Side-chain swaps in a minibinder against a bacterial tRNA methyltransferase domain

The target is a bacterial protein containing a tRNA (guanine-N(1)-)-methyltransferase C-terminal domain. Its site combines helices and loops, with nonpolar side chains lying among polar and charged ones.

Target sequence: MSLSLVSLRSLPVYVVLLHHPIVNRKGAIVTTAVTNMDIHDISRSARTYGAQGYFLVTPILDQHELVGRILAHWRTEESRKQHPDRVEAVSLVRLVSTFEDVKAAIRAKHGQDPEVVLTDARPLPKSISYADYRRELEERRHSGGNPKPVVLVFGTGWGVSDTFYPEVHRILAPVYGPEGNGGYNHLSVRSAVAIILDRLFGL

Starting binder, 78 residues: QSNLTEDELDRIVSSFVFFMHRNGNRASREEALEELIEQFGDEVSEEDIERFVDFLWENRERAYEYFLFFDEDFLERF

The binder's first and fourth helices, with a loop after the fourth, face the target mainly around Ala33 to His40 and Asp62 to His73. All structures and effects on binding here are computed predictions, not measurements. Each round alters the best design so far, called the incumbent.

Problem 1. The binder's loop residue Phe70 rests against target Asn36, Met37 and His40. Is the binder predicted to bind better with F70D?

Solution. No, far worse, and the starting design stays. Asp70 cannot be placed with confidence, so its contacts are unknown. Losing a broad aromatic surface is a plausible cause.

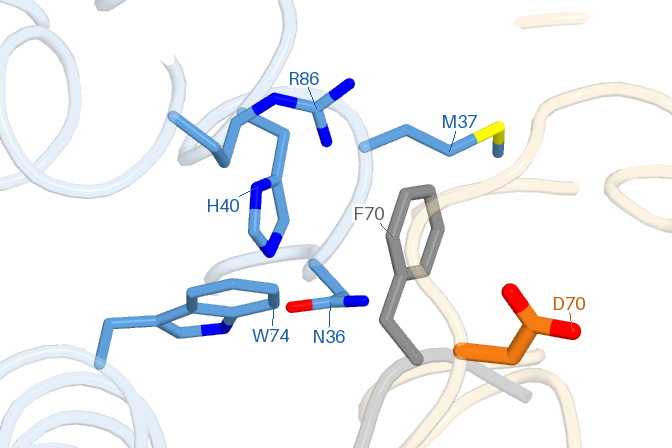
F70D, with the old side chain in gray, the new one in orange, and target Asn36, Met37, His40, Trp74 and Arg86 in blue. In every panel, a dashed line is a polar contact in that particular model; some don't hold up in repeat predictions, and the text doesn't count them.

Problem 2. Phe69, in the binder's fourth helix, leans on target His73. Would the F69T variant be expected to bind better or worse than the incumbent?

Solution. Better, so F69T is carried forward. Thr69 still meets His73, while binder Tyr64 now touches target Leu66 and hydrogen-bonds to Arg69. The smaller side chain may let this helix settle more favorably.

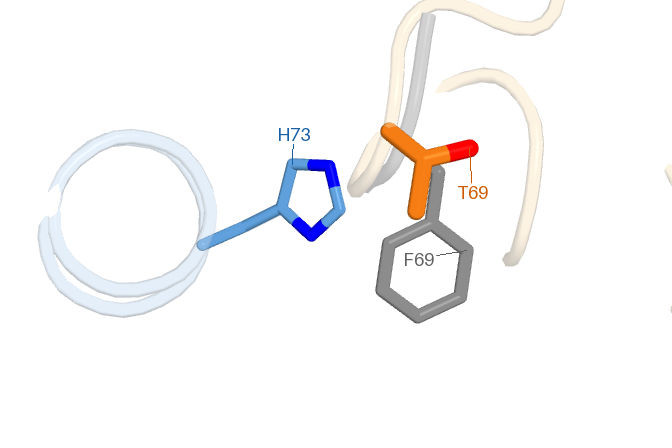
F69T beside target His73.

Problem 3. With Thr69 in place, binder Phe70 still covers target Asn36, Met37 and His40. Is F70D bad news for predicted binding here?

Solution. Yes, it suffers badly, and the swap is dropped. Asp70 hydrogen-bonds to Asn36, touches His40 and forms a salt bridge with target Arg86, but leaves Met37. Despite gains elsewhere, binder Phe67 loses its backbone hydrogen bond to Asn36. The new polar contacts apparently cannot replace the ring.

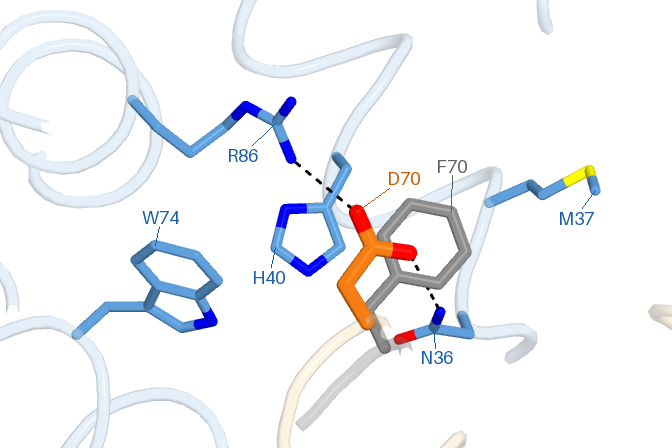
F70D among target Asn36, Met37, His40 and Arg86.

Problem 4. Asp10, in the binder's first helix, hydrogen-bonds to target Thr35 and the backbone of Met37, and also lies against Met37. True or false: D10L strengthens predicted binding.

Solution. False; it weakens, and Asp10 stays. Leu10 keeps contact with Met37, but its side chain cannot hydrogen-bond. That loss probably outweighs the extra contacts that appear along the fourth helix.

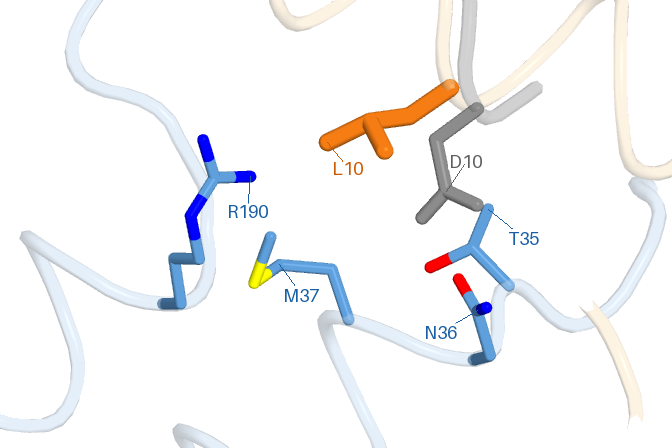
D10L with target Thr35, Asn36, Met37 and Arg190.

Problem 5. Phe18, in the binder's first helix, nestles among target Ala33, Val34, Gln63 and Leu66. Does the modelled binder bind better with F18Y?

Solution. Yes, better, and F18Y joins the incumbent. Tyr18 retains Ala33, Gln63 and Leu66 and hydrogen-bonds to the Val34 backbone, though binder Tyr64 slips off Leu66. The hydroxyl likely adds a polar anchor while the ring goes on filling the space.

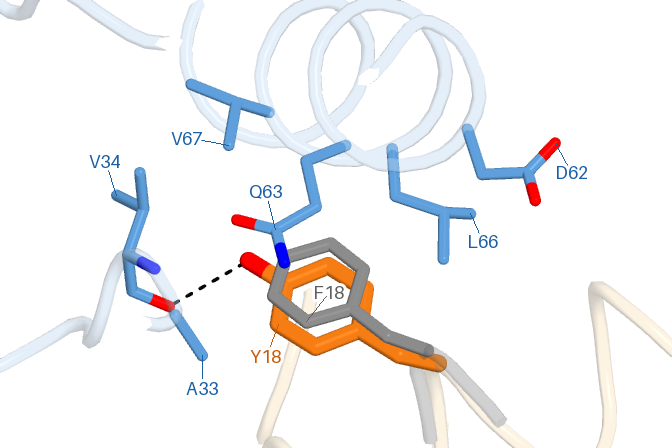
F18Y among target Ala33, Val34, Gln63 and Leu66.

Problem 6. Binder Tyr18 now contacts target Ala33, Gln63, Leu66 and the Val34 backbone. Would Y18A be expected to bind better or worse than the incumbent?

Solution. Far worse, so Tyr18 remains. Ala18 only grazes Gln63 and Leu66, and the hydrogen bond is gone. Binder Arg11 and Ser14 meet target Thr35, and binder Val17 meets Leu66, but these contacts seem a poor substitute for the ring.

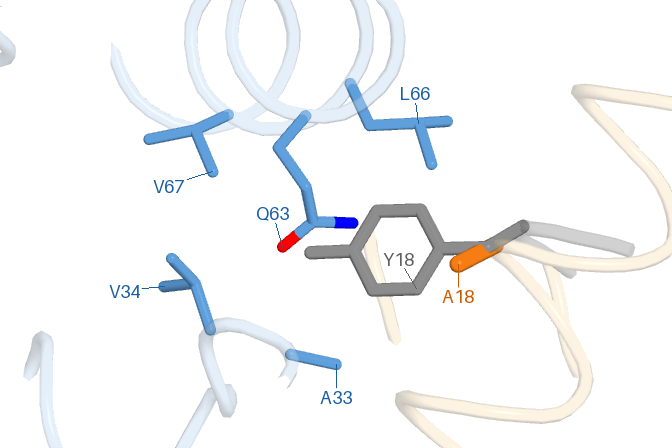
Y18A with target Ala33, Val34, Gln63 and Leu66.

Problem 7. In the binder's first helix, Leu9 has no lasting target contact, and Ser14 just brushes target Val34, Thr35 and Asn36. Is L9K/S14A bad news for predicted binding?

Solution. No, good news: it improves, and both swaps are kept. Lys9 finds no regular partner, Ala14 lightly touches Val34 and Thr35, and binder His21 gains contact with target Asp62. Alanine may steady the helix and lysine may suit an exposed position, but neither can be credited alone.

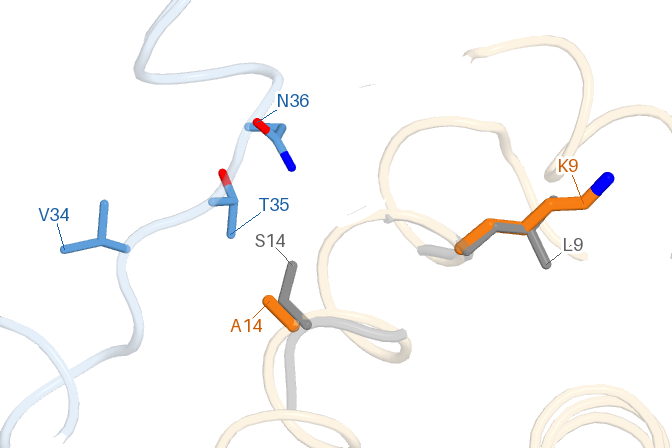
L9K/S14A, with target Val34, Thr35 and Asn36.

Problem 8. Leu68, in the binder's fourth helix, lies against target Arg69. True or false: L68W strengthens predicted binding.

Solution. False; it gets weaker, and Leu68 stays. Trp68 reaches target Leu66 and Ile70 as well as Arg69. However, binder Tyr64 loses its hydrogen bond to Arg69, and binder His21 leaves target Asp62. The bulky indole may gain its contacts by displacing more useful ones.

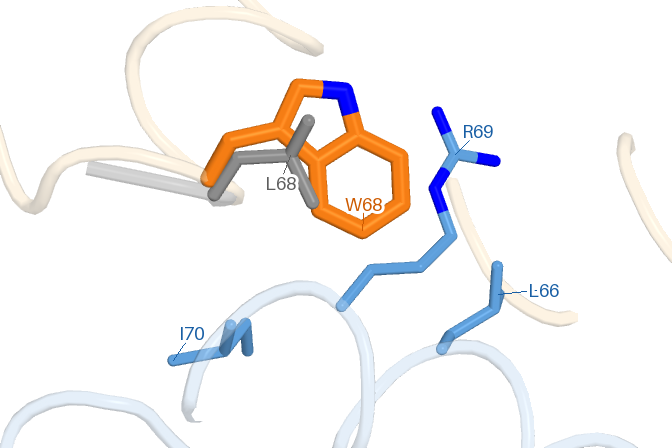
L68W beside target Leu66, Arg69 and Ile70.

Problem 9. In the binder's first helix, Glu6 skims target Met37, while Met20 has no consistent target partner. Is the binder predicted to bind better with E6L/M20W?

Solution. No, worse, and neither swap is kept. Leu6 sits more firmly on Met37, Trp20 remains unengaged, and binder Tyr18 gains contact with target Asp62. These contacts do not explain the decline, which could come from either swap.

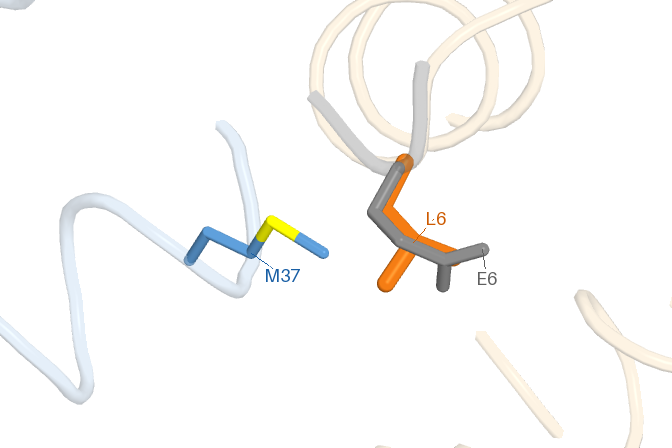
E6L beside target Met37.

Problem 10. Binder Asn25 lies in a loop without a steady hold on the target, while Phe70 meets target Asn36, Met37 and His40. Would N25G/F70D be expected to bind better or worse than the incumbent?

Solution. Worse, so both are discarded. Gly25 gains no partner. Asp70 again bonds to Asn36 and target Arg86 but gives up Met37, and binder Phe67 loses its backbone bond to Asn36. Earlier rounds make F70D the likely cause, though the glycine may also matter.

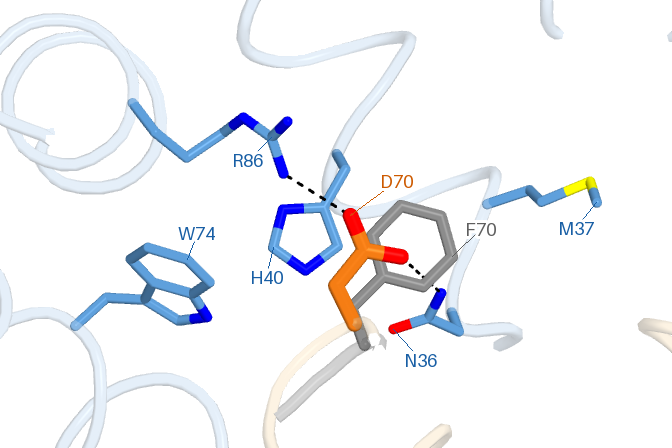
F70D with target Asn36, Met37, His40 and Arg86.

Problem 11. Tyr64, in the binder's fourth helix, hydrogen-bonds to target Arg69, and the binder's loop residue Asp71 has no stable target contact. Is Y64F/D71M bad news for predicted binding?

Solution. Yes, it suffers, and the incumbent stands. Neither Phe64 nor Met71 holds on to the target, although binder Phe70 now reaches target Arg86. Removing the hydroxyl that engages Arg69 is a reasonable explanation, but the loss of charge at position 71 could contribute.

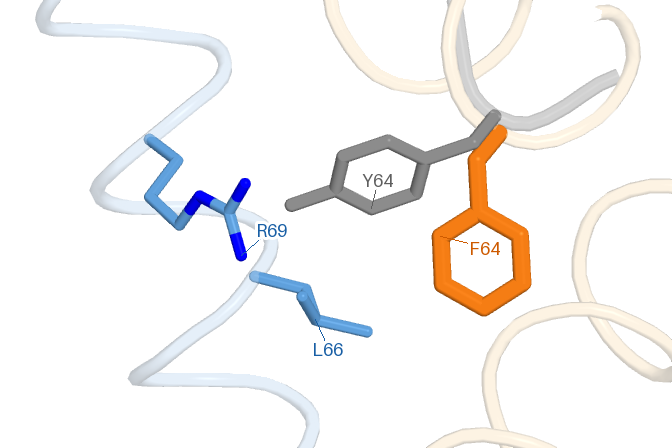
Y64F with target Leu66 and Arg69.

Problem 12. Asp7, in the binder's first helix, forms a salt bridge with target Arg190, and binder Phe70 spans target Asn36, Met37 and His40. True or false: D7S/F70L strengthens predicted binding.

Solution. False; it becomes much weaker, and the pair is dropped. Ser7 offers Arg190 a hydrogen bond without the charge pairing. Leu70 reaches Asn36 and His40 but misses Met37, and binder His21 leaves target Asp62. Either the lost charge or the smaller nonpolar surface could be responsible, or both.

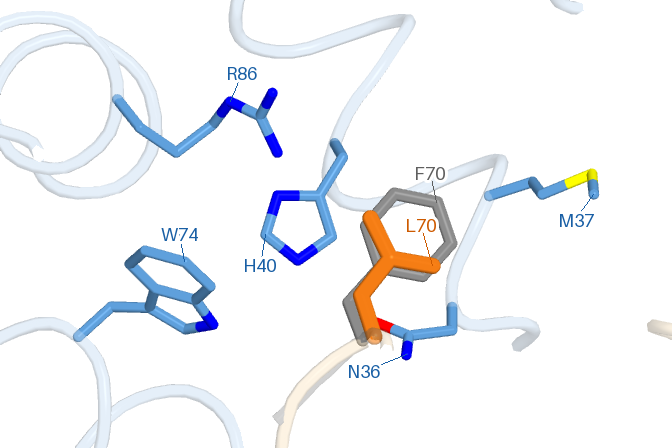
F70L among target Asn36, Met37 and His40.

Problem 13. Binder Glu6 only brushes target Met37, whereas Phe70 lies against it and target Asn36 and His40. Does the modelled binder bind better with E6L/F70R?

Solution. No, worse, and the incumbent is unchanged. Leu6 settles on Met37 as Arg70 leaves it. Arg70 keeps Asn36 and His40 and forms a salt bridge with target Asp41, but sits near target Arg86. Repulsion between these positive charges may offset the bridge, though E6L could share the blame.

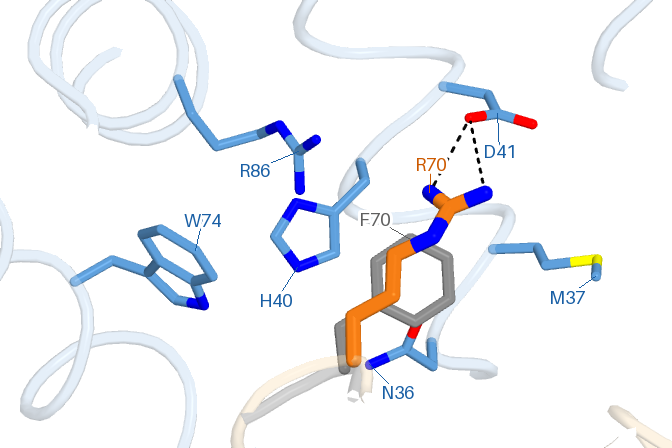
F70R with target Asn36, Met37, His40, Asp41 and Arg86.

Problem 14. In the incumbent, which carries L9K/S14A/F18Y/F69T, Phe70 still touches target Asn36, Met37 and His40. Would adding F70D alone make predicted binding better or worse?

Solution. Worse, so Phe70 stays. Asp70 engages Asn36, His40 and target Arg86 as before, without Met37. Binder Tyr66 gains a hydrogen bond to Asn36, but Phe67 loses its own, and Tyr64 loses its bond to target Arg69. The ring seems to support the neighboring helix's fit as well as supplying contact itself.

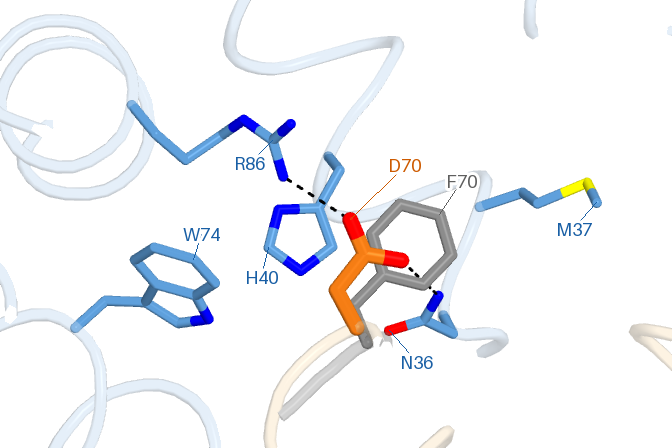
F70D beside target Asn36, Met37, His40 and Arg86.

Problem 15. Arg11, in the binder's first helix, grazes target Thr35, and binder Phe70 rests on target Asn36, Met37 and His40. Is R11M/F70R bad news for predicted binding?

Solution. Yes, it falls sharply, and neither swap survives. Met11 likewise grazes Thr35. Arg70 keeps the ring's partners and pairs with target Asp41, but approaches the like-charged target Arg44. Keeping Met37 is thus not enough here. Repulsion or lost aromatic shape may be at work, and the role of R11M is unresolved.

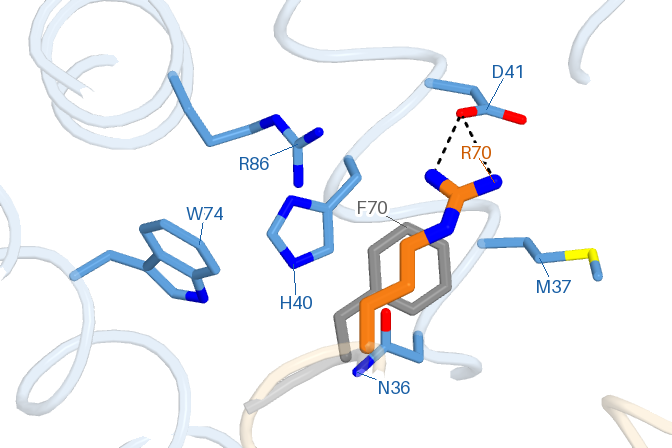
F70R among target Asn36, Met37, His40 and Asp41.

Problem 16. Glu43, in the binder's second helix, leans against target Trp158. True or false: E43L strengthens predicted binding.

Solution. False; it is essentially unchanged, and Glu43 stays. Leu43 makes no lasting target contact, which suggests that the touch on Trp158 contributes little.

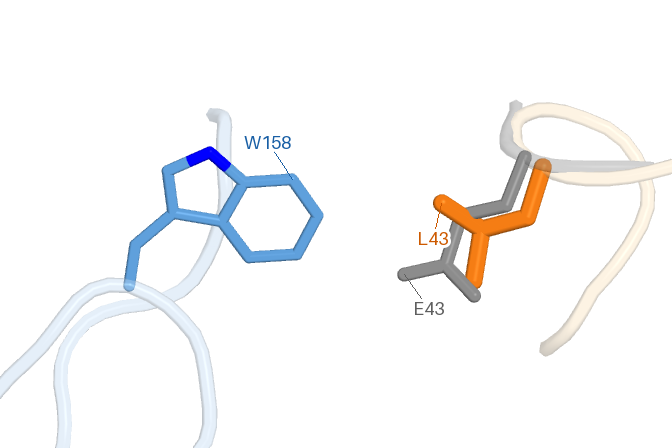
E43L with target Trp158.

The best design overall is the incumbent from round 7, carrying L9K/S14A/F18Y/F69T. It is predicted to bind far better than the start, and its interface is modelled with confidence.

Final binder: QSNLTEDEKDRIVASFVYFMHRNGNRASREEALEELIEQFGDEVSEEDIERFVDFLWENRERAYEYFLTFDEDFLERF

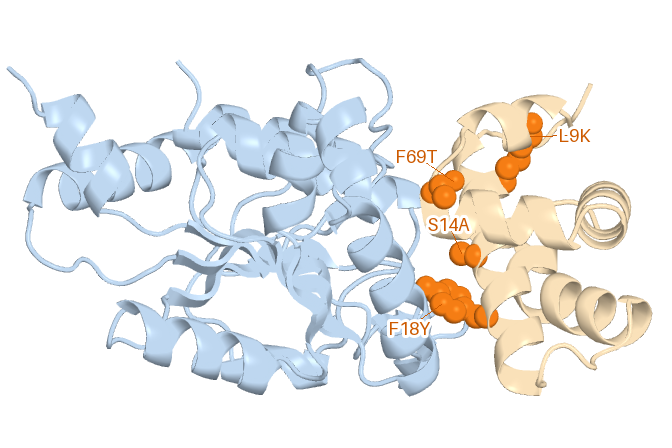
The final complex, with the target in pale blue, the binder in pale orange and the L9K/S14A/F18Y/F69T side chains as orange spheres.

For this target, the predictions favor aromatic anchors at binder positions 18 and 70: tyrosine to lie among target Ala33, Gln63 and Leu66 while bonding to the Val34 backbone, and phenylalanine to cover Asn36, Met37 and His40. They also favor binder Asp10, which hydrogen-bonds to target Thr35 and the Met37 backbone. Binder Asp7 and Tyr64, facing target Arg190 and Arg69 respectively, look worth keeping, though that evidence comes from paired swaps. Threonine suits position 69 better than phenylalanine, and Lys9 and Ala14 help as a pair.

The predictions argue against alanine at binder position 18, leucine at 10, tryptophan at 68 and aspartate at 70. Leucine and arginine at 70 also fare poorly, although only in combination with other swaps. Extra contacts or a new salt bridge are not enough in themselves, and the favored designs keep their aromatic anchors seated and the surrounding hydrogen bonds intact.